The target was endodeoxyribonuclease RusA: MAKIWKYTIDLPPMGTPRPRTRRLDDGRTITYYDRAYSEYLDAIQARLIRDKAINDDFFDVVNTELGVKAEVMFYVQAPRSQNRLKKLTRTTAPDIDNLLKAVLDGIFRGLEVKDSRIAMVSMAKFQEIDNPRTEIVLRGIE

The starting antibody Fv, numbered sequentially along its heavy (HC) and light (LC) chains: VH: QVQLVQSGAEVKKPGASVKVSCKAFGYTFTEDNIHWVRQAPGQGLEWVGWINPEYGFTNYAQKFQGRVTMTRDTSISTAYMELSRLRSDDTAVYYCAREDSDIRALDIWGQGTMVTVSS VL: DIQMTQSPSSVSASVGDRVTIACRASESIDYALNWYQQRPGKAPQLLIYAASQLQSGVPSRFSGSGSGTDFTLTINSLQPEDFATYYCQQDKRSPLTFGGGTKLEIK

Backbone model:
């Protein structure tokens, strides 16, 4: 009996950028990310809250004893100047592993349960002109 | 030489739309964010929103939500801001500005585009 | 939204004077405060980022200080080209709000 959680993030997919560091005059060394990344994570979290998506079904899935399989489809923004796609798969940046890290960082942000519960992943990277998005299925492993 | 060059002045009637362009030179357009800031005659600076050129991600000030659209064309290193349902209090100079990702501040500004809304 | 309050709204000073401009945030922004100079008829130019860091090419007579909610821009030994309007801006989170500005005029 598979437990399933589904969600669509209606934002252009963004990959985790390299972290940056700065030494302050008070001796602290801080690590930070580009503003686009932090606001992308905030926007994911705002959507999850608006939709009440982090619910009992979510926790039922992520607390499955054997862990979770994540199935993720990325529809990466293609230039609007294109009037048609040359191909459906995206074979250029951003890297698919950076896309996955960003989405998981956004979904699990501030939760006691961690994305380490994900034991299996399948994912694909596509292009999209008019509807860039991330489609996510979390499935309890039986 | 790092530079942002904006489109020319516009005169519009109330209810119309305006689309201002901002072309980047001398740096990799997709590596830094583009902000739009306006200034009404004799007034201070007002943040409108920003776009990430690489991913197309945007965020707008609440005041402009529903009336502003920010886009870009990475093939010509150009950002755009379109403001619809114009009214007389939208009369302002509209600046684009680059946010340098290392310093997180607006280090390069366009020359500004005057948009005048009058009947 | 984080409100930024600048004071004074204007100040008159002479060449050679020392001027201090204050900026207050409605909540803590840690060090996420930038200063801009706008000369009449020109686009703004970045002076200081991260509260105290001078942008490349900015004269050392400009300095910034503060953290949290209270910030100061100081201009030592004013020059004729420093007569302009100065704006603070928080970059902690969107919307990236500006202060109301401080107009520095020749006495």
């Amino acid at each position: 009996m598979a437990k399933i959680w589904k969600y669509t993030i209606d934002l252009p997919p963004m990959g985790t950028p390299r972290p940056r560091t700065r030494r302050l005059d008070d001796g602290r060394t801080i690590t930070y990310y580009d503003r686009a990344y932090s606001e992308y994570l905030d926007a994911i979290q705002a959507r999850l809250i608006r939709d009440k998506a982090i619910n009992d079904d979510f926790f039922d899935v992520v607390n499955t004893e054997l862990g979770v399989k994540a199935e993720v489809m990325f529809y990466v923004q293609a230039p609007r100047s294109q009037n048609r796609l040359k191909k459906l798969t995206r074979t250029t940046a951003p890297d698919i592993d950076n896309l996955l890290k960003a989405v998981l960082d956004g979904i699990f942000r501030g939760l006691e349960v961690k994305d380490s519960r994900i034991a299996m992943v399948s994912m694909a990277k596509f292009q999209e002109i008019d509807n860039p998005r991330t489609e996510i299925v979390l499935r309890g492993i039986e | 030489q790092v530079q942002l060059v904006q489109s020319g002045a516009e005169v519009k009637k109330p209810g119309a739309s305006v689309k201002v362009s901002c072309k980047a030179f001398g740096y990799t357009f997709t590596e830094d964010n583009i902000h739009w800031v306006r200034q009404a005659p004799g007034q201070g600076l007002e943040w409108v929103g920003w776009i990430n050129p690489e991913y197309g991600f945007t965020n707008y000030a609440q005041k402009f939500q529903g009336r502003v659209t920010m886009t870009r064309d990475t093939s010509i290193s150009t950002a755009y801001m379109e403001l619809s349902r114009l009214r007389s209090d939208d009369t302002a100079v509209y600046y684009c500005a680059r946010e340098d990702s290392d310093i997180r501040a607006l280090d390069i500004w366009g020359q500004g585009t005057m948009v005048t809304v009058s009947s | 939204d984080i409100q930024m309050t600048q004071s004074p709204s204007s100040v008159s000073a002479s060449v050679g004077d020392r001027v201090t401009i204050a900026c207050r945030a409605s909540e803590s922004i840690d060090y996420a405060l930038n200063w801009y100079q706008q000369r009449p008829g020109k686009a703004p130019q970045l002076l200081i980022y991260a509260a105290s860091q001078l942008q490349s090419g900015v004269p050392s007579r400009f300095s910034g200080s503060g953290s949290g909610t209270d910030f100061t821009l100081t201009i030592n030994s004013l020059q004729p080209e420093d007569f302009a309007t100065y704006y603070c801006q928080q970059d902690k989170r969107s919307p990236l709000t500006f202060g109301g500005g401080t107009k520095l005029e020749i006495k």

Every structure here was predicted, and every binding outcome was inferred from those structures rather than measured.

HC D102L was predicted to bind more weakly than the starting design. In CDR-H3, Asp102 had formed a salt bridge with target Arg20 and backbone hydrogen bonds with target Arg22 and Tyr32. Leucine kept only the Tyr32 bond, and LC Asp30 lost its salt bridge to target Arg28. This arginine-rich surface probably favored a negative charge.

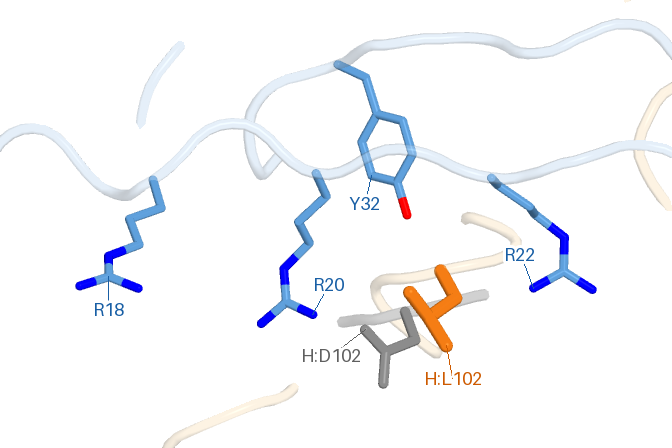
HC D102L is shown with the old side chain in gray, the new one in orange, and target Arg18, Arg20, Arg22 and Tyr32 in blue. The close-ups each come from a single predicted structure, whose polar contacts are dashed; the discussion ignores those that don't recur across predictions.

HC N52L/Y55F/G56S was predicted to weaken binding greatly. In CDR-H2, Asn52 had rested against target Ala36, Tyr55 had covered target Pro13, Met14 and Pro94, and Gly56 had grazed target Pro12. The variant could not be placed reliably, so no single mutation could be blamed.

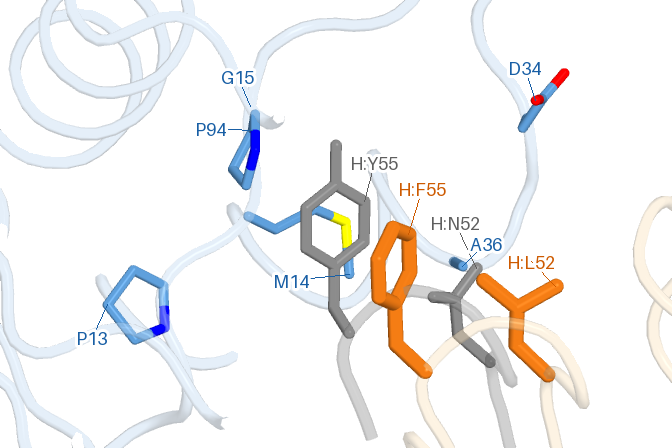
HC N52L/Y55F is shown with target Pro13, Met14, Ala36 and Pro94.

Much weaker binding was predicted for HC W50K/Y55M. HC Trp50 had lain against target Arg35, Ala36 and Glu39, hydrogen-bonding to the glutamate. Replacing two aromatic side chains with flexible ones may have removed important packing, but there was no dependable pose to check.

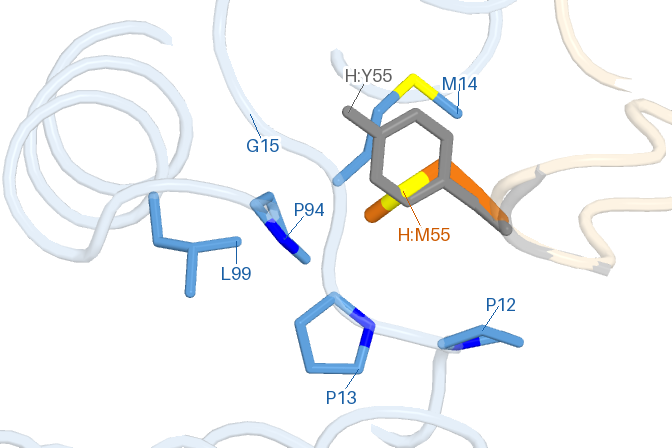
HC Y55M, laid onto the earlier design's pose, appears beside target Pro13, Met14, Gly15 and Pro94.

LC Q53F was predicted to bind more tightly and became the current lead. In CDR-L2, Gln53 had hydrogen-bonded to target Asp25, whereas phenylalanine lay against target Arg22. HC Arg104 also gained a hydrogen bond to the backbone of target Tyr33. Aromatic rings pair well with arginine's flat, charged end, which may have outweighed the lost bond.

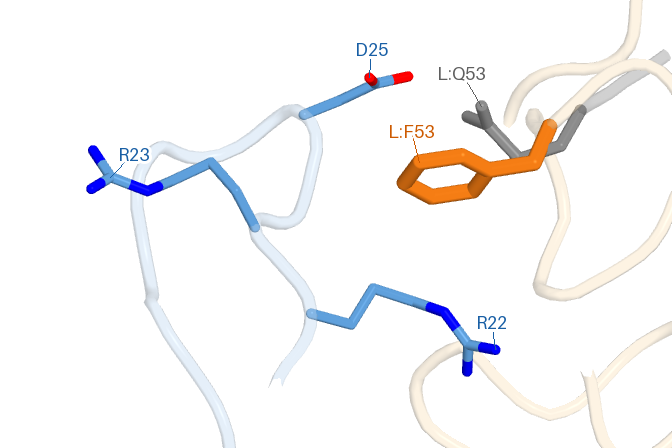
LC Q53F is shown with target Arg22, Arg23 and Asp25.

HC N52W with LC F53Q/D91Q was predicted to bind far more weakly than the current lead. It removed the new phenylalanine and replaced LC Asp91, which had held target Arg35 through a salt bridge and a backbone hydrogen bond. Tryptophan might also have been too bulky beside target Ala36, although the pose was too uncertain to tell.

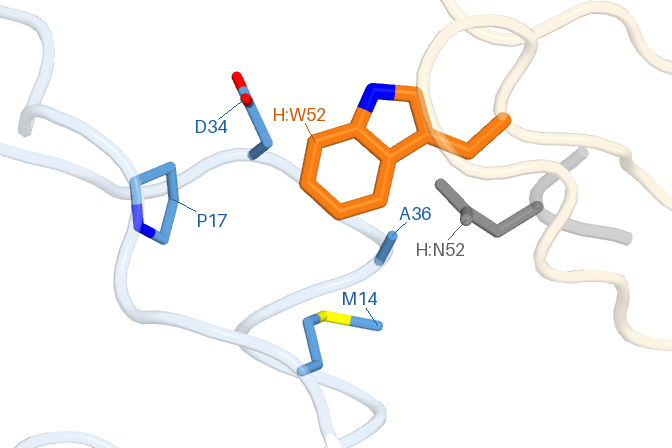
HC N52W is shown with target Met14, Pro17, Asp34 and Ala36.

HC E99L was predicted to weaken binding. Leucine preserved this CDR-H3 position's packing against target Arg35 but could not replace the salt bridge. The pose shifted: HC Trp50 left target Arg35 and Ala36 for Ala43, and HC Asn33 switched its hydrogen bond from target Asp34 to Glu39, which also bonded to HC His35. The charge pair had probably helped hold the antibody in register.

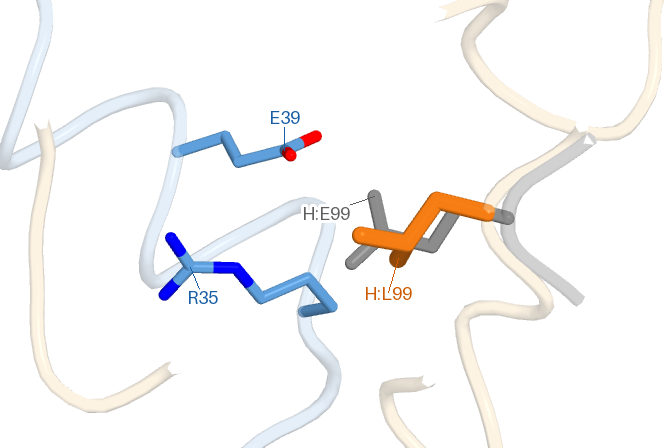
HC E99L appears with target Arg35 and Glu39, the old binder laid onto the new pose.

For HC Y55F/R104G with LC D30S, the prediction was much weaker binding. HC Arg104 had leaned on target Arg35 despite their like charges and hydrogen-bonded to target Ser38 and the Tyr33 backbone, while LC Asp30 had paired with target Arg28. Losing those side chains and the HC Tyr55 hydroxyl plausibly cost several polar anchors, but no trustworthy pose emerged.

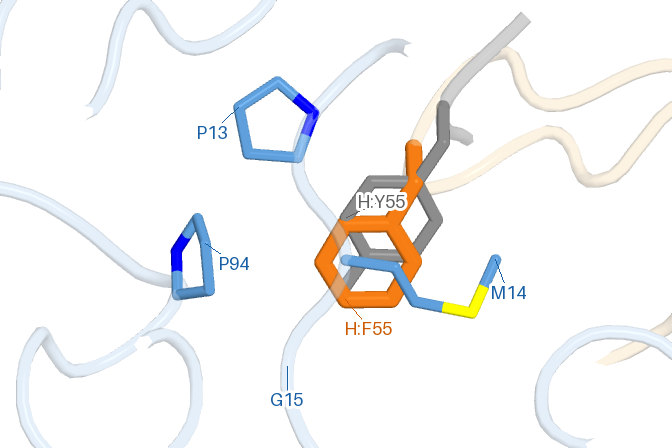
HC Y55F is shown with target Pro13, Met14, Gly15 and Pro94.

The LC Y31L variant was predicted to bind more weakly. In CDR-L1, Tyr31 had spanned target Leu24 and Ile30, but leucine reached only Leu24. The links from LC Asp30 to target Arg28 and from HC Arg104 to target Tyr33 also disappeared. This hydrophobic patch seemed to prefer a broad ring.

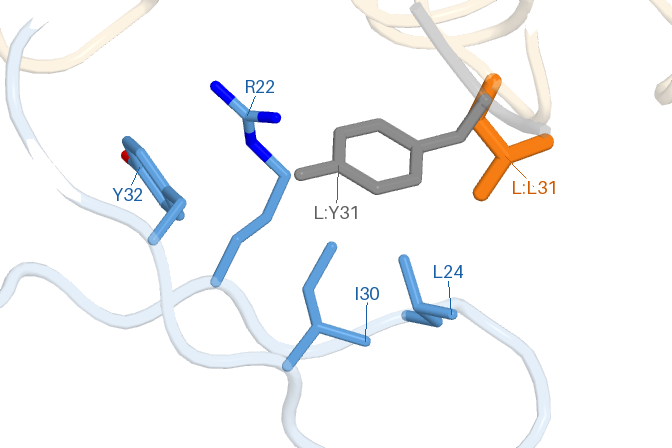
LC Y31L is shown with target Arg22, Leu24, Ile30 and Tyr32.

HC N59Y/I103L with LC L96I was predicted to strengthen binding, and all three mutations joined the current lead. HC Tyr59 only brushed target Glu39, where asparagine had made a hydrogen bond. HC Leu103 kept the backbone bond to target Arg22, and LC Ile96 largely withdrew from target Arg35.

Elsewhere, HC Tyr55 gained a hydrogen bond to the target Gly15 backbone, and LC Ser94 gained a backbone bond to target Glu39. HC Trp50 lost its bond to that glutamate, and HC Phe57 left target Glu39 and Tyr40. These mixed changes did not clearly explain the gain.

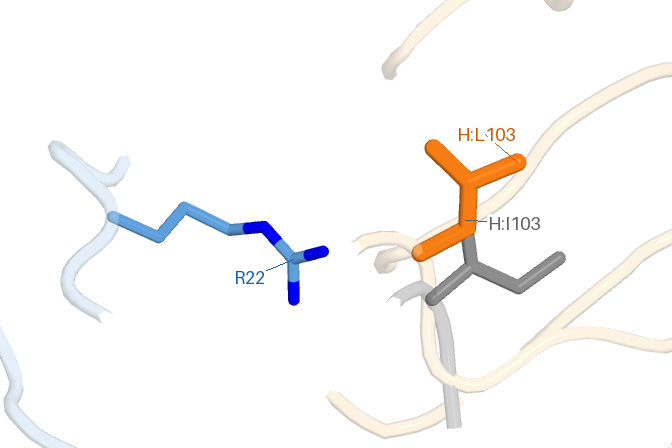
HC I103L is shown beside target Arg22.

HC F57V with LC S52T was predicted to bind more tightly and was carried forward as the current lead. HC Val57 kept little of the phenylalanine's contact with target Met14. LC Thr52 retained serine's hydrogen bond to target Asp25 and added packing against it. Threonine's extra methyl group may have helped, though neither mutation was tried alone.

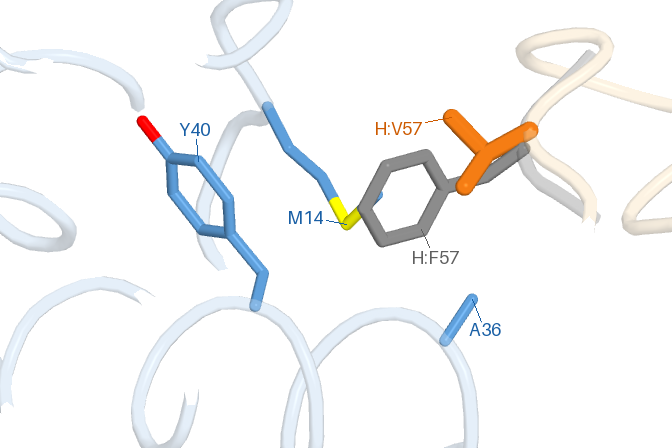
HC F57V is shown with target Met14, Ala36 and Tyr40.

Weaker binding was predicted for HC N33Y with LC Y31V/Y49A. In CDR-H1, Tyr33 kept the hydrogen bond to target Asp34, while adding packing against target Asp34 and Arg35 and a bond to the Ala36 backbone. However, HC Asn52 lost target Ala36, and HC Tyr55 lost target Met14 and Gly15. LC Val31 scarcely reached target Leu24 and Ile30, and the framework residue LC Ala49 gave up tyrosine's contact with target Arg22. The losses apparently outweighed the gains.

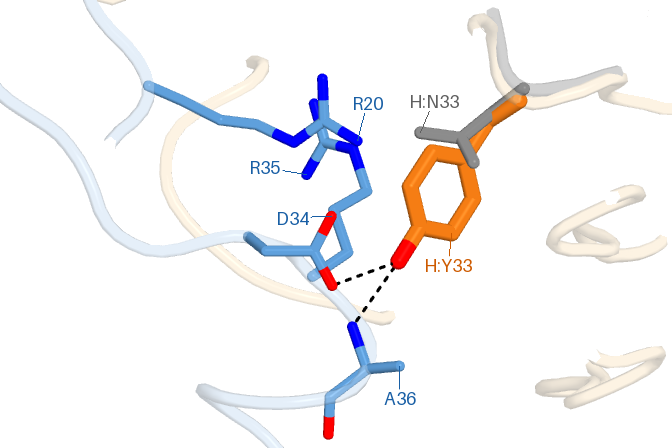
HC N33Y appears with target Arg20, Asp34, Arg35 and Ala36, the old binder laid onto the new pose.

LC Y49T/S94Y was predicted to weaken binding sharply. LC Tyr49 had flanked target Arg22, and Ser94 in CDR-L3 had made both side-chain and backbone hydrogen bonds with target Glu39. Tyrosine may not have fitted in the serine's place, but without a reliable pose the cause stayed open.

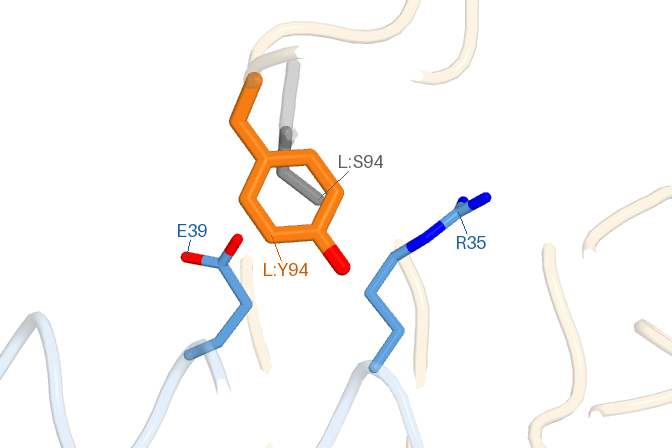
LC S94Y is shown with target Arg35 and Glu39.

HC N33Y alone was predicted to bind much more weakly. The tyrosine again added contacts along target Asp34, Arg35 and Ala36, while HC Asn52 and Tyr55 again lost their hold on target Ala36, Met14 and Gly15. The larger ring seemed to gain its contacts at the expense of CDR-H2. The contacts did not explain why the penalty had been milder alongside LC Y31V/Y49A.

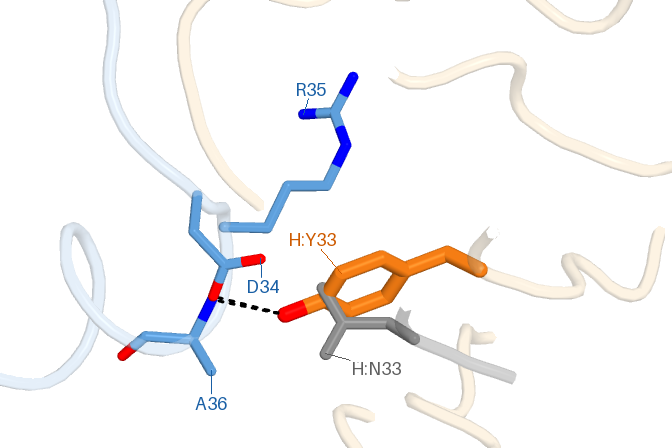
HC N33Y is shown with target Asp34, Arg35 and Ala36.

Combining HC Y59Q/D102K with LC T52V was predicted to weaken binding severely. In the current lead, HC Asp102 formed salt bridges with target Arg18 and Arg20, so lysine would probably have been repelled. Valine lacked the hydroxyl that LC Thr52 offered target Asp25, while HC Tyr59 had little contact to lose. No credible pose was available to separate these effects.

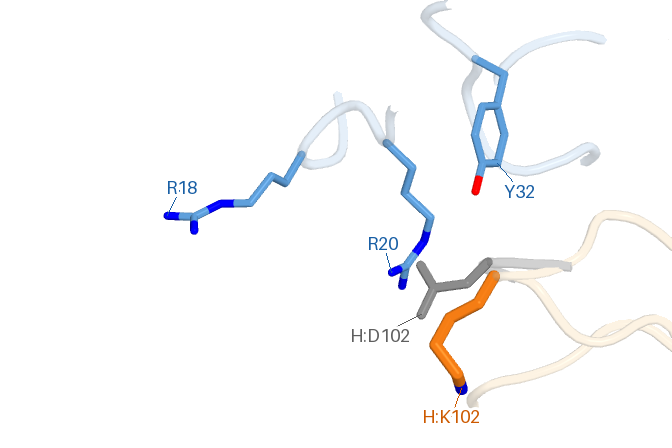
HC D102K is shown with target Arg18, Arg20 and Tyr32.

With HC W50D, the antibody was predicted to bind far more weakly. Tryptophan's packing against target Arg35 and Ala36 gave way to a negative charge near target Glu39. Hydrogen bonds from HC Asn33, Tyr55 and Ser101 to target Asp34, Gly15 and Arg20, respectively, were also lost. Missing bulk and charge repulsion probably both contributed.

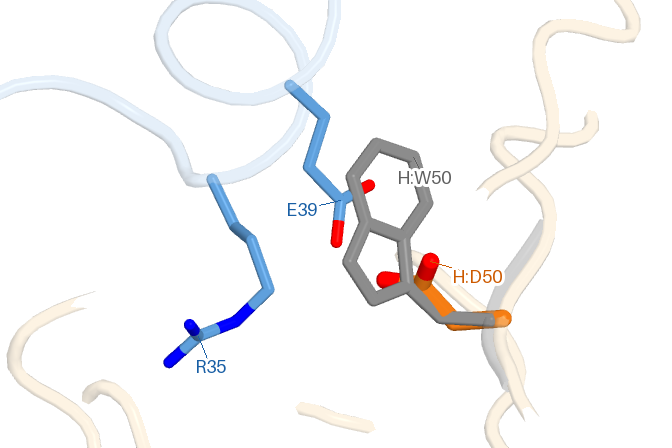
HC W50D appears with target Arg35 and Glu39, the old binder laid onto the new pose.

HC Y55L/R104L with LC Y31W was predicted to bind more weakly. HC Leu55 still met target Met14 but lost the bond to Gly15. HC Leu104 kept only target Tyr32, giving up the packing against Arg35 and the hydrogen bonds to Tyr33 and Ser38. LC Trp31 covered target Leu24 and Ile30 and also reached Arg28, which apparently did not make up for those losses.

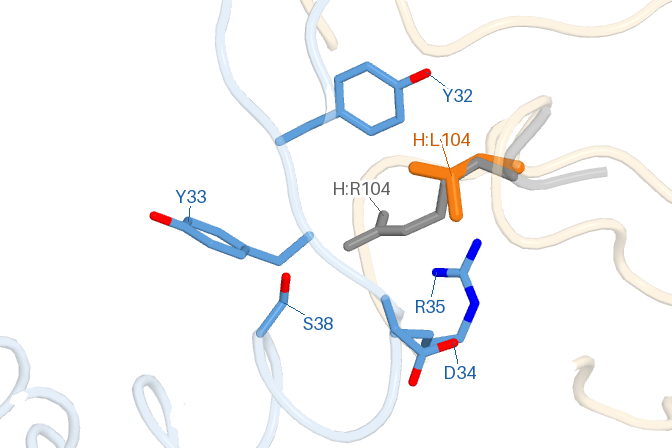
HC R104L is shown with target Tyr32, Tyr33, Arg35 and Ser38.

The best design carried HC F57V/N59Y/I103L and LC S52T/Q53F/L96I. It was predicted to bind far more tightly than the starting Fv, with a confidently modelled interface.

Its sequence was: VH: QVQLVQSGAEVKKPGASVKVSCKAFGYTFTEDNIHWVRQAPGQGLEWVGWINPEYGVTYYAQKFQGRVTMTRDTSISTAYMELSRLRSDDTAVYYCAREDSDLRALDIWGQGTMVTVSS VL: DIQMTQSPSSVSASVGDRVTIACRASESIDYALNWYQQRPGKAPQLLIYAATFLQSGVPSRFSGSGSGTDFTLTINSLQPEDFATYYCQQDKRSPITFGGGTKLEIK

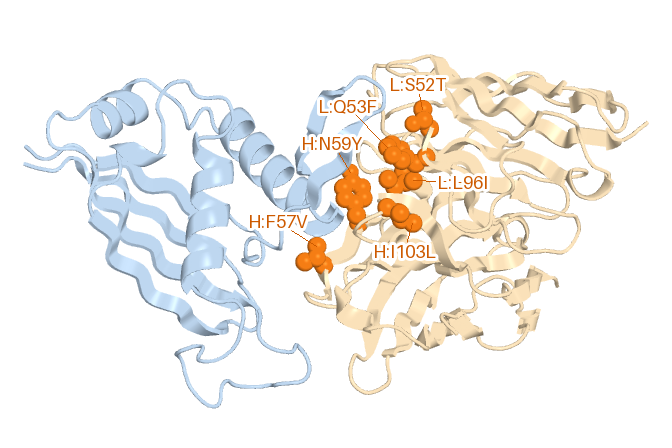
The whole final complex is shown with the target in pale blue, the binder in pale orange, and side chains that differ from the start as orange spheres.

Overall, the predictions favored acidic side chains facing RusA's arginines: HC Asp102 at Arg18 and Arg20, HC Glu99 at Arg35, and, on less direct evidence, LC Asp30 at Arg28. They favored aromatic rings at HC Trp50 against the target's Arg35 and Ala36, at LC Tyr31 over its Leu24 and Ile30, and at LC Phe53 beside its Arg22. A compact hydrogen-bonding residue, HC Asn33, suited target Asp34. Evidence from combined mutations alone supported keeping the ring of LC Tyr49 and the hydrogen-bonding groups of HC Tyr55, HC Arg104, LC Thr52 and LC Ser94.

The predictions disfavored replacing the CDR-H3 salt bridges with leucine, shrinking the rings at HC 50 or LC 31, and adding a bulky ring at HC 33, even though it made more contacts locally. They also suggested avoiding a negative charge at HC 50, near target Glu39, and a positive one at HC 102, among the target's arginines.